Single and combined mutations in a helical minibinder against YdeE

The surface that the binder covers on YdeE, a predicted transcriptional regulator from Bacteroidota, is mostly helical. Apolar and aromatic side chains sit at its center, with parts of two strands beside them, and loops carrying charged and polar groups lie around the edge. The binder is a 94-residue helical protein that meets this surface mainly with its third helix. Every structure and every binding effect described here comes from computation; nothing has been measured.

Target sequence: METFTLLGPVIRTTNQNGQAAHDIPALWQRFFAENLAAAIPGRVDNAIYCLYTDYETDHTGPYTTLLGCRVEAGTQAPAGMETRTVPAGQYHEIVAKGNLDSGIIYDAWVTIWQSDLPRAFTADFEVYGERAADPADAEVSIFVAVR
Starting binder sequence: DDELLEELFEIFGLDEEEQEEFRKKFESIRKYAKEILKDNKPKDDPRFLQRFGRFLLSLWILFQSVAEEKEVPEDDQKKVTDIMIKLLDEIVNQ

Here is the predicted structure of the unmutated complex.
Amino acid sequence: METFTLLGPVIRTTNQNGQAAHDIPALWQRFFAENLAAAIPGRVDNAIYCLYTDYETDHTGPYTTLLGCRVEAGTQAPAGMETRTVPAGQYHEIVAKGNLDSGIIYDAWVTIWQSDLPRAFTADFEVYGERAADPADAEVSIFVAVR
Amino acid sequence: DDELLEELFEIFGLDEEEQEEFRKKFESIRKYAKEILKDNKPKDDPRFLQRFGRFLLSLWILFQSVAEEKEVPEDDQKKVTDIMIKLLDEIVNQ
Repeated sequence: METFTLLGPVIRTTNQNGQAAHDIPALWQRFFAENLAAAIPGRVDNAIYCLYTDYETDHTGPYTTLLGCRVEAGTQAPAGMETRTVPAGQYHEIVAKGNLDSGIIYDAWVTIWQSDLPRAFTADFEVYGERAADPADAEVSIFVAVR
Repeated sequence: DDELLEELFEIFGLDEEEQEEFRKKFESIRKYAKEILKDNKPKDDPRFLQRFGRFLLSLWILFQSVAEEKEVPEDDQKKVTDIMIKLLDEIVNQ
């Protein structure tokens, strides 16, 4: 996979004590309620990306979540937003399919956590494109960086 | 509501069949939002936030996927987003 740039608001969170289970949904709600996607300059597509990166250790420690869009390289982030470069490398794709309310994204992550994947913990991301439009029958690609 | 959708359809250039398909998808999303809002959970409840975020995502994807498919000019994409926000306000404030 070639390198690309994501731009959007970020938060710092952890899976411990249910913190991410509140913080990440709150980021999603703020992102759309404040129409932040429309404020992202230089978008190259209309998909929404949820990036997990800046891992202190692994999935058990602190990490950054960026919710945003893919943008042209060199795009300047407005106030309150940041850029992250998703590095070139090998990524394992898991496709979550079904009703978003049934926890298909979480179930996909449980599968990843229980797997033998040699995770790099550099950048992992979810792609919400056209196939995710119907919440009752969605298809979301999850890309996990591997060594 | 109908006036906002008719303005949107004009911007998208949808024919009758495409308009009907869009209305069905939009109504499905609207019903989902009404179910979430009827549940009467606190606004900081994680399940409410997650479900409401999914509703907002679905609305965004519906509007933006059609705008991309129809190659809506960048100047007109702001009008699409403005209409989407007005429709969102109507759904939430019913």

In the starting model, the binder's Leu57 packs on the target's Trp28, Phe32, Ile48 and Tyr128. The binder's Trp60 lies nearby on Phe32, Ala37 and Ile48 and hydrogen-bonds to the backbone of Asn46. Toward one edge, the binder's Arg51 forms a salt bridge with the target's Asp101, and Tyr32, from the second helix, hydrogen-bonds to the same aspartate.

The first round combines S28R + G53S + I61L. On the binder, Ser28 has no steady contact, Gly53 only grazes the target's Trp28 and Phe32, and Ile61 packs on Tyr128, Gly129, Glu130, Ala132 and Ala133. For the triple variant, the predicted binding affinity improves, and all three mutations are carried forward. Arg28 now comes near the target's Asp134, Ser53 packs on Trp28, and Leu61 keeps Gly129, Ala132 and Ala133. The opposite charges of Arg28 and Asp134 may help, but the round cannot divide the credit.

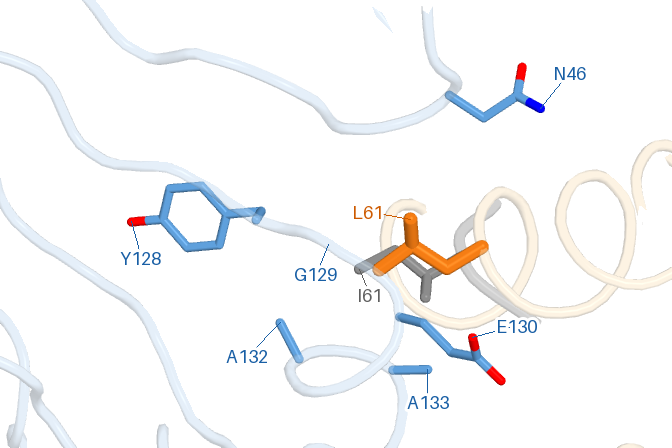
Close-up of I61L near the target's Tyr128, Gly129, Glu130, Ala132 and Ala133, with the old side chain in gray, the new one in orange and the target in blue. Dashes in these pictures mark polar contacts in a single prediction; some don't hold up in repeat predictions, and the text doesn't count them.

The next round tries F52Y + L56I + L57I on helix 3. Phe52 lightly touches the target's Gln29, Leu56 packs on Phe32, and Leu57 fills the space among Trp28, Phe32, Ile48 and Tyr128. Consider this trio, which is predicted to worsen binding by a wide margin; the running best stays. The model no longer settles on a reliable placement, so there are no new contacts to read. Isoleucine matches leucine in size and polarity, so a difference in shape is the likeliest problem at 56 and 57, though the three changes are not separated.

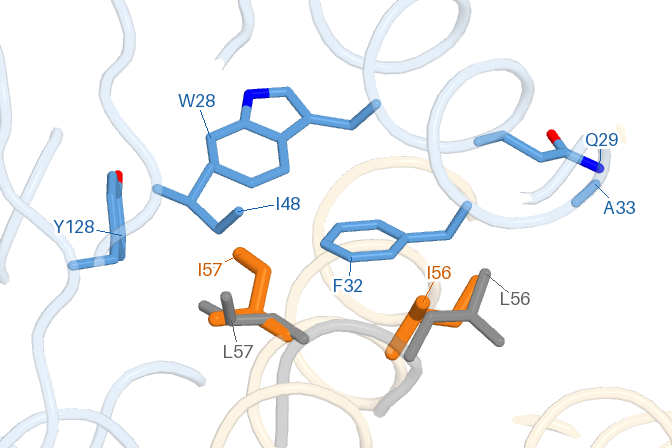
Close-up of L56I and L57I with the target's Trp28, Phe32, Ile48 and Tyr128.

R51I + S53L comes next. The binder's Arg51 packs on the target's Asp101 and forms a salt bridge with it, while Ser53 packs on Trp28. Against the running best, the double variant loses heavily on predicted affinity and is set aside. Again no dependable pose emerges. Isoleucine cannot pair with the charge of Asp101, which probably contributes, but the part played by the bulkier Leu53 remains unknown.

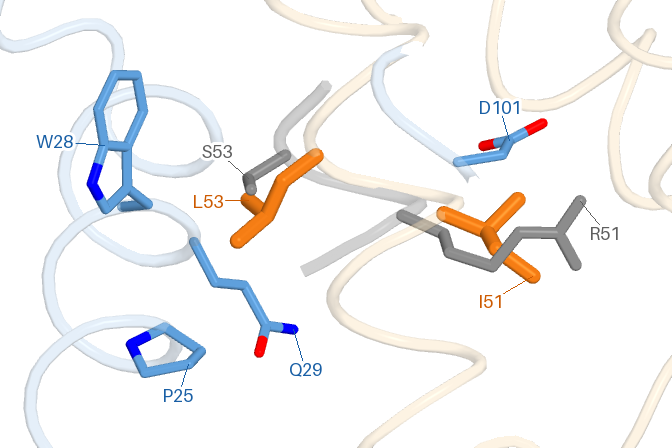
Close-up of R51I and S53L with the target's Asp101, Trp28 and Gln29.

E68N is a single mutation near the end of helix 3, where the binder's Glu68 hydrogen-bonds to the target's Asn46. The swap seems not to matter for predicted binding, and the running best keeps its glutamate. Asn68 packs on Asn46 without the hydrogen bond. Both side chains are polar, which may be enough at this spot.

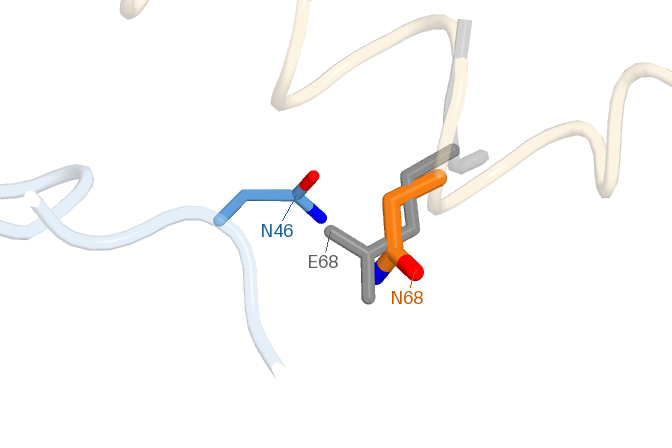
Close-up of E68N beside the target's Asn46.

S58L + L61G changes two neighbors on the same helix. The binder's Ser58 hydrogen-bonds to the backbone of the target's Ala133 and packs on Pro135; Leu61 packs on Gly129, Ala132 and Ala133. When the pair is modeled, the complex with the target is strongly destabilized, and neither change is kept. The predicted binding mode becomes unreliable. Glycine removes the apolar side chain at 61 and leucine removes the hydroxyl at 58; either loss could be at fault.

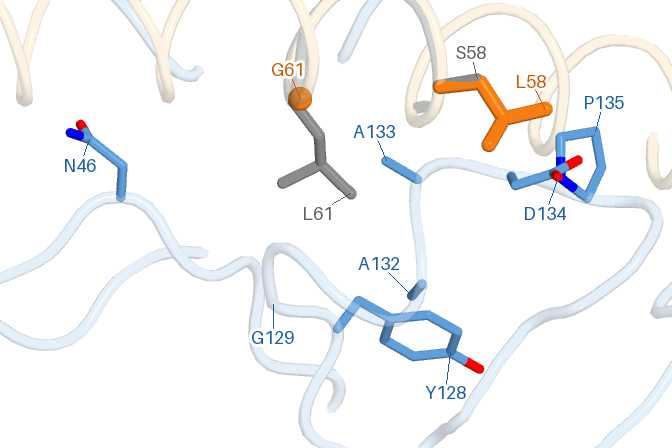
Close-up of S58L and L61G, laid onto the earlier design's pose, with the target's Gly129, Ala132, Ala133 and Pro135.

L57Y + S58L returns to position 58 and pairs it with the central leucine. Leu57 packs on the target's Trp28, Phe32, Ile48 and Tyr128, and Ser58 has the contacts just described. One would expect this variant, compared with the running best, to bind the target far more weakly, so it goes no further. The model finds no trustworthy arrangement here either. Tyrosine is larger and more polar than leucine and may not fit among those apolar groups, but S58L could also account for the loss.

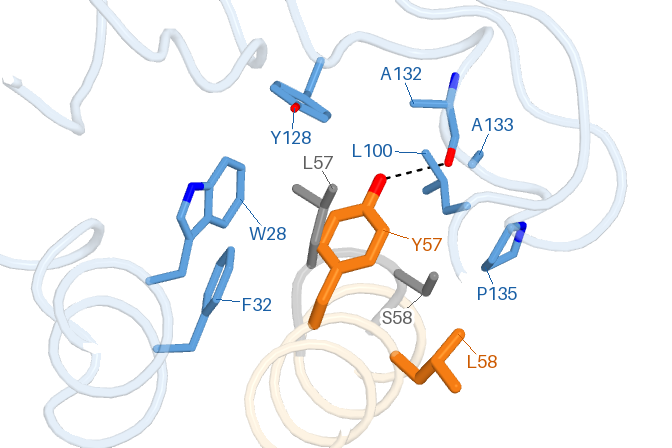
Close-up of L57Y and S58L with the target's Trp28, Phe32, Tyr128, Ala133 and Pro135.

L56E puts a charged side chain where the binder's Leu56 packs on the target's Phe32. For the L56E variant, the predicted binding affinity improves by a large margin, and Glu56 enters the running best. It still packs on Phe32. Elsewhere, the binder's Arg54 gains a salt bridge with Asp101 and a hydrogen bond to the backbone of Leu100, and Arg47 now packs on Asp101, while Leu49 leaves Ala26 and Trp60 leaves Phe32. The local contact barely changes, so the size of the gain is not explained there; the new polar contacts around Asp101 may be part of it.

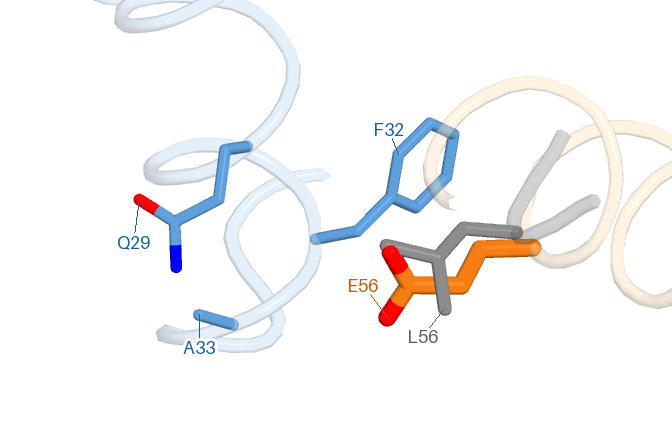
Close-up of L56E with the target's Phe32, Gln29 and Ala33.

Y32F + R51W + R54A alters three binder residues around the target's Asp101. Tyr32 hydrogen-bonds to it and packs on it and Pro135; Arg51 and Arg54 both form salt bridges with it, and Arg54 also hydrogen-bonds to the backbone of Leu100. Consider the three together, which are predicted to worsen binding severely; the running best is unchanged. Phe32 keeps its packing, Trp51 hydrogen-bonds to the backbone of Asp101, and Ala54 touches only Leu100. The binder's Arg47 also lets go of Asp101. Losing two positive charges opposite an aspartate is a likely cause, though the round does not isolate it.

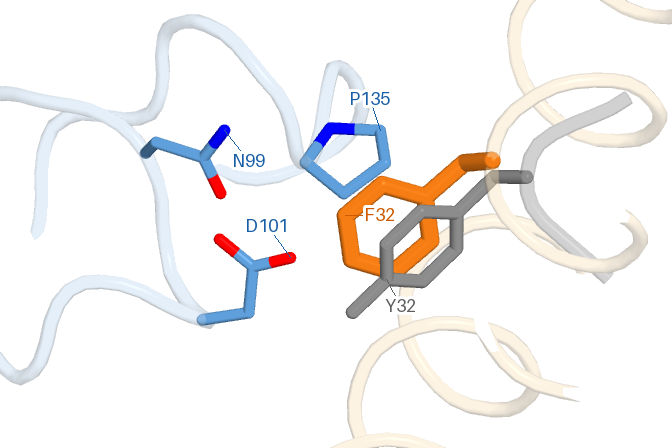
Close-up of Y32F with the target's Asp101 and Pro135.

W60H tests the binder's large aromatic residue, which packs on the target's Ala37, Ala38, Arg43 and Ile48 and hydrogen-bonds to the backbone of Asn46. Against the running best, the W60H variant loses on predicted affinity, and tryptophan stays. His60 touches Phe32 and Ile48 but no longer reaches the alanines or bonds to Asn46, and the salt bridge from Arg54 to Asp101 disappears too. Histidine is smaller and more polar, so it probably covers this apolar patch less well.

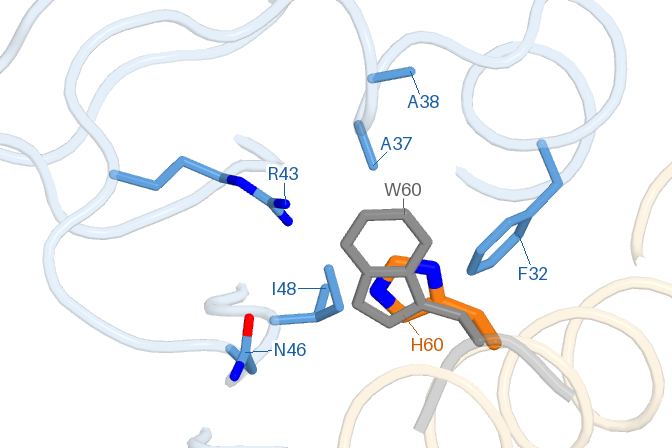
Close-up of W60H with the target's Phe32, Ala37, Ala38, Asn46 and Ile48.

L61T changes the binder's Leu61, now packed on the target's Tyr128, Gly129, Ala132 and Ala133. The mutation seems to hurt predicted binding, and it is dropped. Thr61 packs on Glu130 and Ala133 only, and Arg47 loses its contact with Asp101. Threonine is smaller and more polar than leucine, which fits the thinner apolar contact.

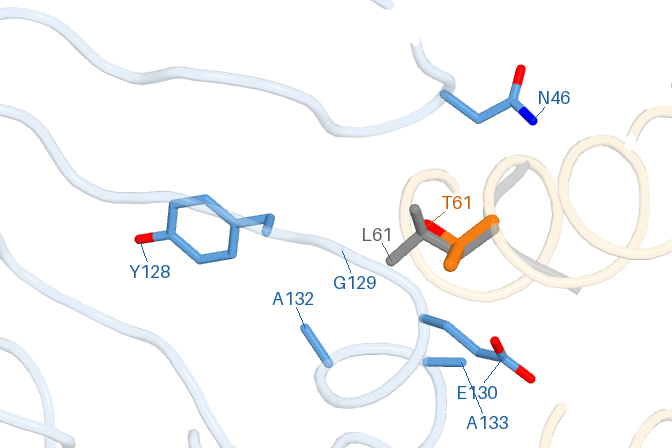
Close-up of L61T with the target's Tyr128, Gly129, Glu130, Ala132 and Ala133.

Q50N + L57V pairs an edge residue with the central one. The binder's Gln50 skims the target's Pro25, and Leu57 packs on Trp28, Phe32, Ile48 and Tyr128. When this pair is modeled, the complex is strongly destabilized, and the running best stands. Asn50 packs on Pro25, while Val57 holds Trp28, Phe32 and Tyr128 but loses Ile48. Valine is shorter than leucine and probably fills the space less completely, although Q50N has not been tested alone.

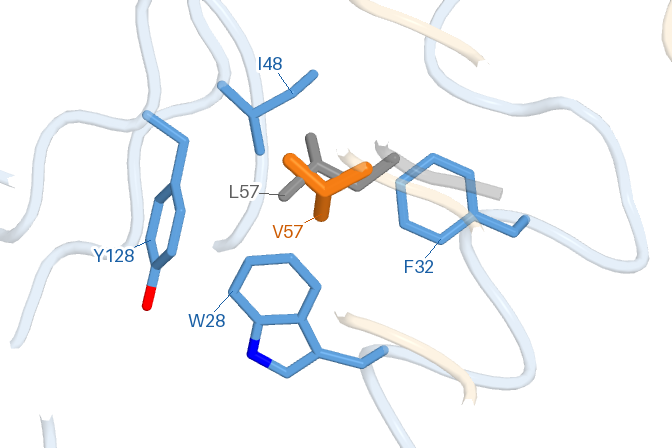
Close-up of L57V with the target's Trp28, Phe32, Ile48 and Tyr128.

R54L takes one arginine away from the acidic spot. Arg54 forms a salt bridge with the target's Asp101, packs on Leu100 and hydrogen-bonds to its backbone. One would expect the R54L variant, compared with the running best, to bind the target more weakly, so the arginine is retained. Leu54 packs on Leu100 and Asp101, and the binder's Arg47 forms a salt bridge with Asp101 instead. That replacement does not seem to make up for the lost charge and hydrogen bond at 54.

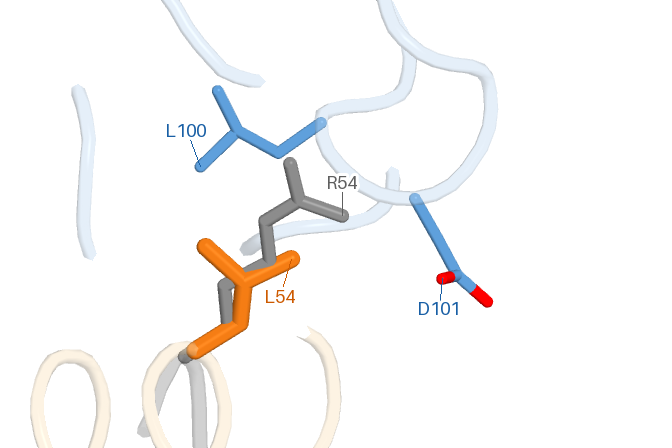
Close-up of R54L with the target's Leu100 and Asp101.

R51F + E56V + Q64R spreads three changes along helix 3. The binder's Arg51 pairs with the target's Asp101, Glu56 packs on Phe32, and Gln64 packs on Asn46. For this variant, the predicted binding affinity declines sharply, and none of the three is adopted. Phe51 and Val56 still pack on Asp101 and Phe32, but the salt bridge at 51 is gone, and Arg64 sits close to the target's Arg43, a like charge. Both charge effects are unfavorable, but their shares, and that of E56V, cannot be told apart.

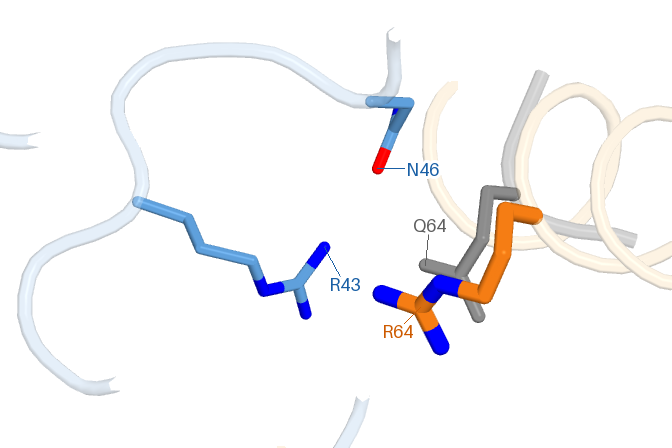
Close-up of Q64R with the target's Arg43 and Asn46.

K34R + R54Y + W60Y includes one residue away from the interface, since Lys34 has no steady contact. Arg54 has its bonds to the target's Asp101 and Leu100, and Trp60 packs on Ala37, Ala38, Arg43 and Ile48 and bonds to the backbone of Asn46. Consider this trio, which is predicted to worsen binding; the running best remains. Arg34 still touches nothing steadily, and Tyr54 keeps only Leu100. Tyr60 packs on Phe32, Ala37 and Ile48 and hydrogen-bonds to Arg43. Losing the charge at 54 and the larger aromatic at 60 may both contribute.

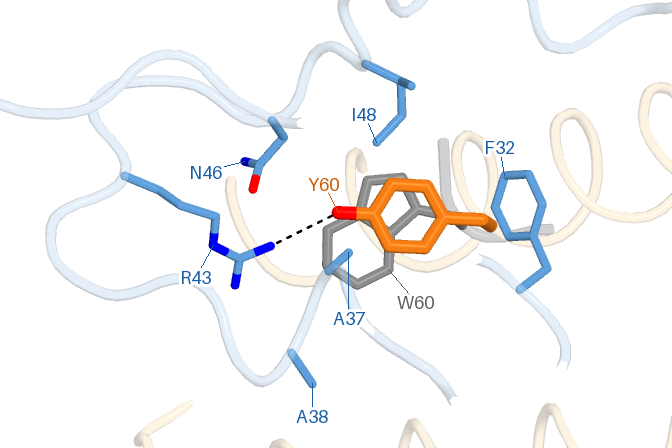
Close-up of W60Y with the target's Phe32, Ala37, Ala38, Arg43, Asn46 and Ile48.

P46A + R51H works at the start of helix 3. The binder's Pro46 packs on the target's His22, and Arg51 has its salt bridge with Asp101. Against the running best, the double variant loses badly on predicted affinity and is not carried on. Ala46 still packs on His22, and His51 packs on Asp101 without a salt bridge, while Arg47 drops away from Asp101. Histidine is a less dependable positive charge than arginine, which is a plausible reason, though P46A is not ruled out.

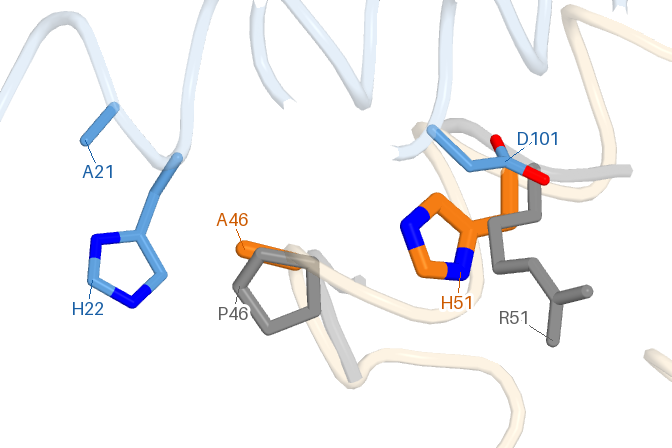
Close-up of P46A and R51H with the target's His22 and Asp101.

D45S + Q64H joins a loop change to a helix change. The binder's Asp45 has no steady contact, and its Gln64 packs on the target's Asn46. The pair seems to help predicted binding, and both mutations join the running best. Ser45 still has no steady contact, and His64 packs on Asn46 as before. The binder's Glu68 adds a hydrogen bond to the backbone of Asn46 but also sits near the target's Asp45, a like charge; Arg47 and Ile85 lose contacts. These mixed changes do not clearly explain the gain, nor show which mutation brings it.

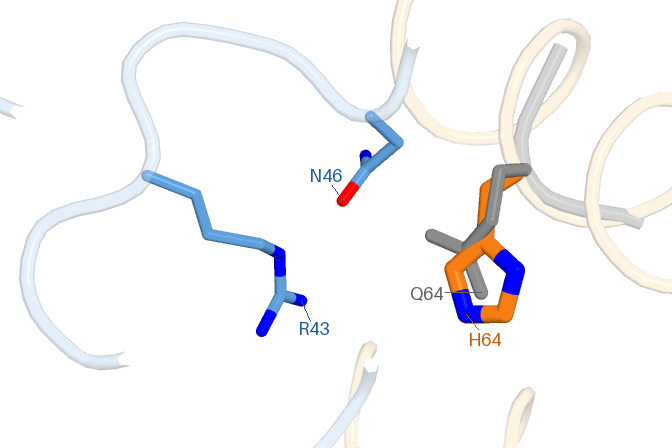
Close-up of Q64H with the target's Arg43 and Asn46.

Y32F, tried alone this time, removes the hydroxyl from the binder's Tyr32, which hydrogen-bonds to the target's Asp101 and packs on it and Pro135. When Y32F is modeled, the predicted stability of the complex is essentially unaffected, and the running best keeps tyrosine. Phe32 retains the packing but not the hydrogen bond. The binder's Arg47 gains a salt bridge with Asp101 as Arg54 loses its own, so one exchange may offset the other.

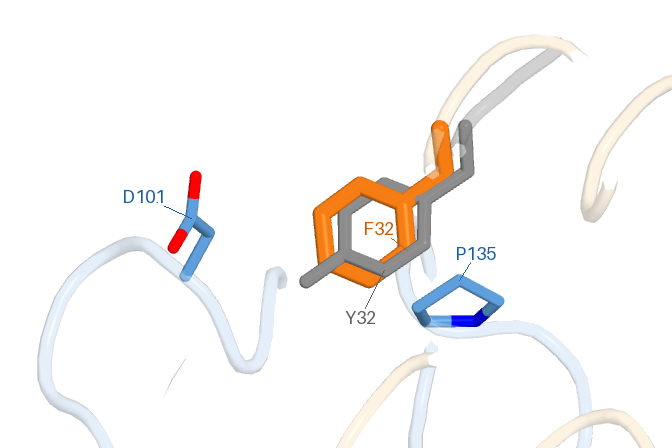
Close-up of Y32F with the target's Asp101 and Pro135.

The overall best is therefore the running best set by D45S + Q64H, which also carries S28R, G53S, I61L and L56E. It is predicted to bind far better than the starting design.

Final binder sequence: DDELLEELFEIFGLDEEEQEEFRKKFERIRKYAKEILKDNKPKDSPRFLQRFSRFELSLWLLFHSVAEEKEVPEDDQKKVTDIMIKLLDEIVNQ

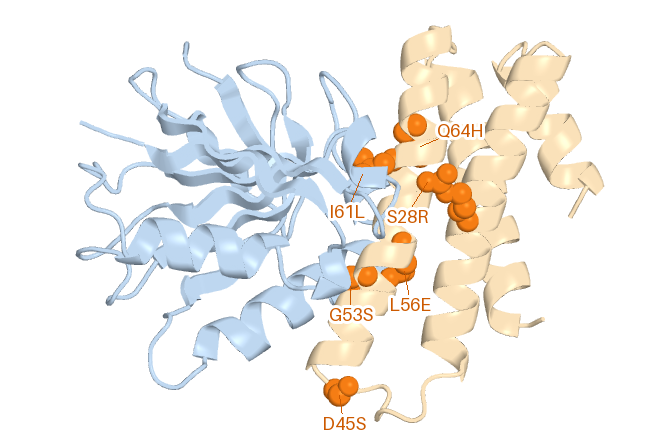
The whole final complex, with the target in pale blue, the binder in pale orange and the side chains that differ from the start as orange spheres.

What this target wants, as far as the predictions go, is a third helix with an apolar center and a positively charged flank. At 57 they favor leucine, set among the target's Trp28, Phe32, Ile48 and Tyr128; isoleucine, tyrosine and valine all appear in losing variants, though never alone. At 60 they favor tryptophan: histidine alone is worse, and tyrosine loses in company. At 61 leucine is preferred to threonine, and glycine fails alongside another change.

Facing Asp101, the predictions favor arginine at 54, where leucine alone is worse. They also favor arginine at 51, where every replacement loses, but always in combination. Tyrosine and phenylalanine are about equal at 32, so packing seems to be enough there. Glutamate at 56 has the clearest single gain, even beside an aromatic residue, so apolar contact does not always call for an apolar side chain. Near Asn46, either glutamate or asparagine serves at 68, and histidine at 64 comes with a gain it shares with D45S. The things to avoid are shrinking or reshaping the apolar center, removing positive charge near Asp101 and, more tentatively, replacing Ser58 with leucine or placing arginine at 64 near the target's Arg43.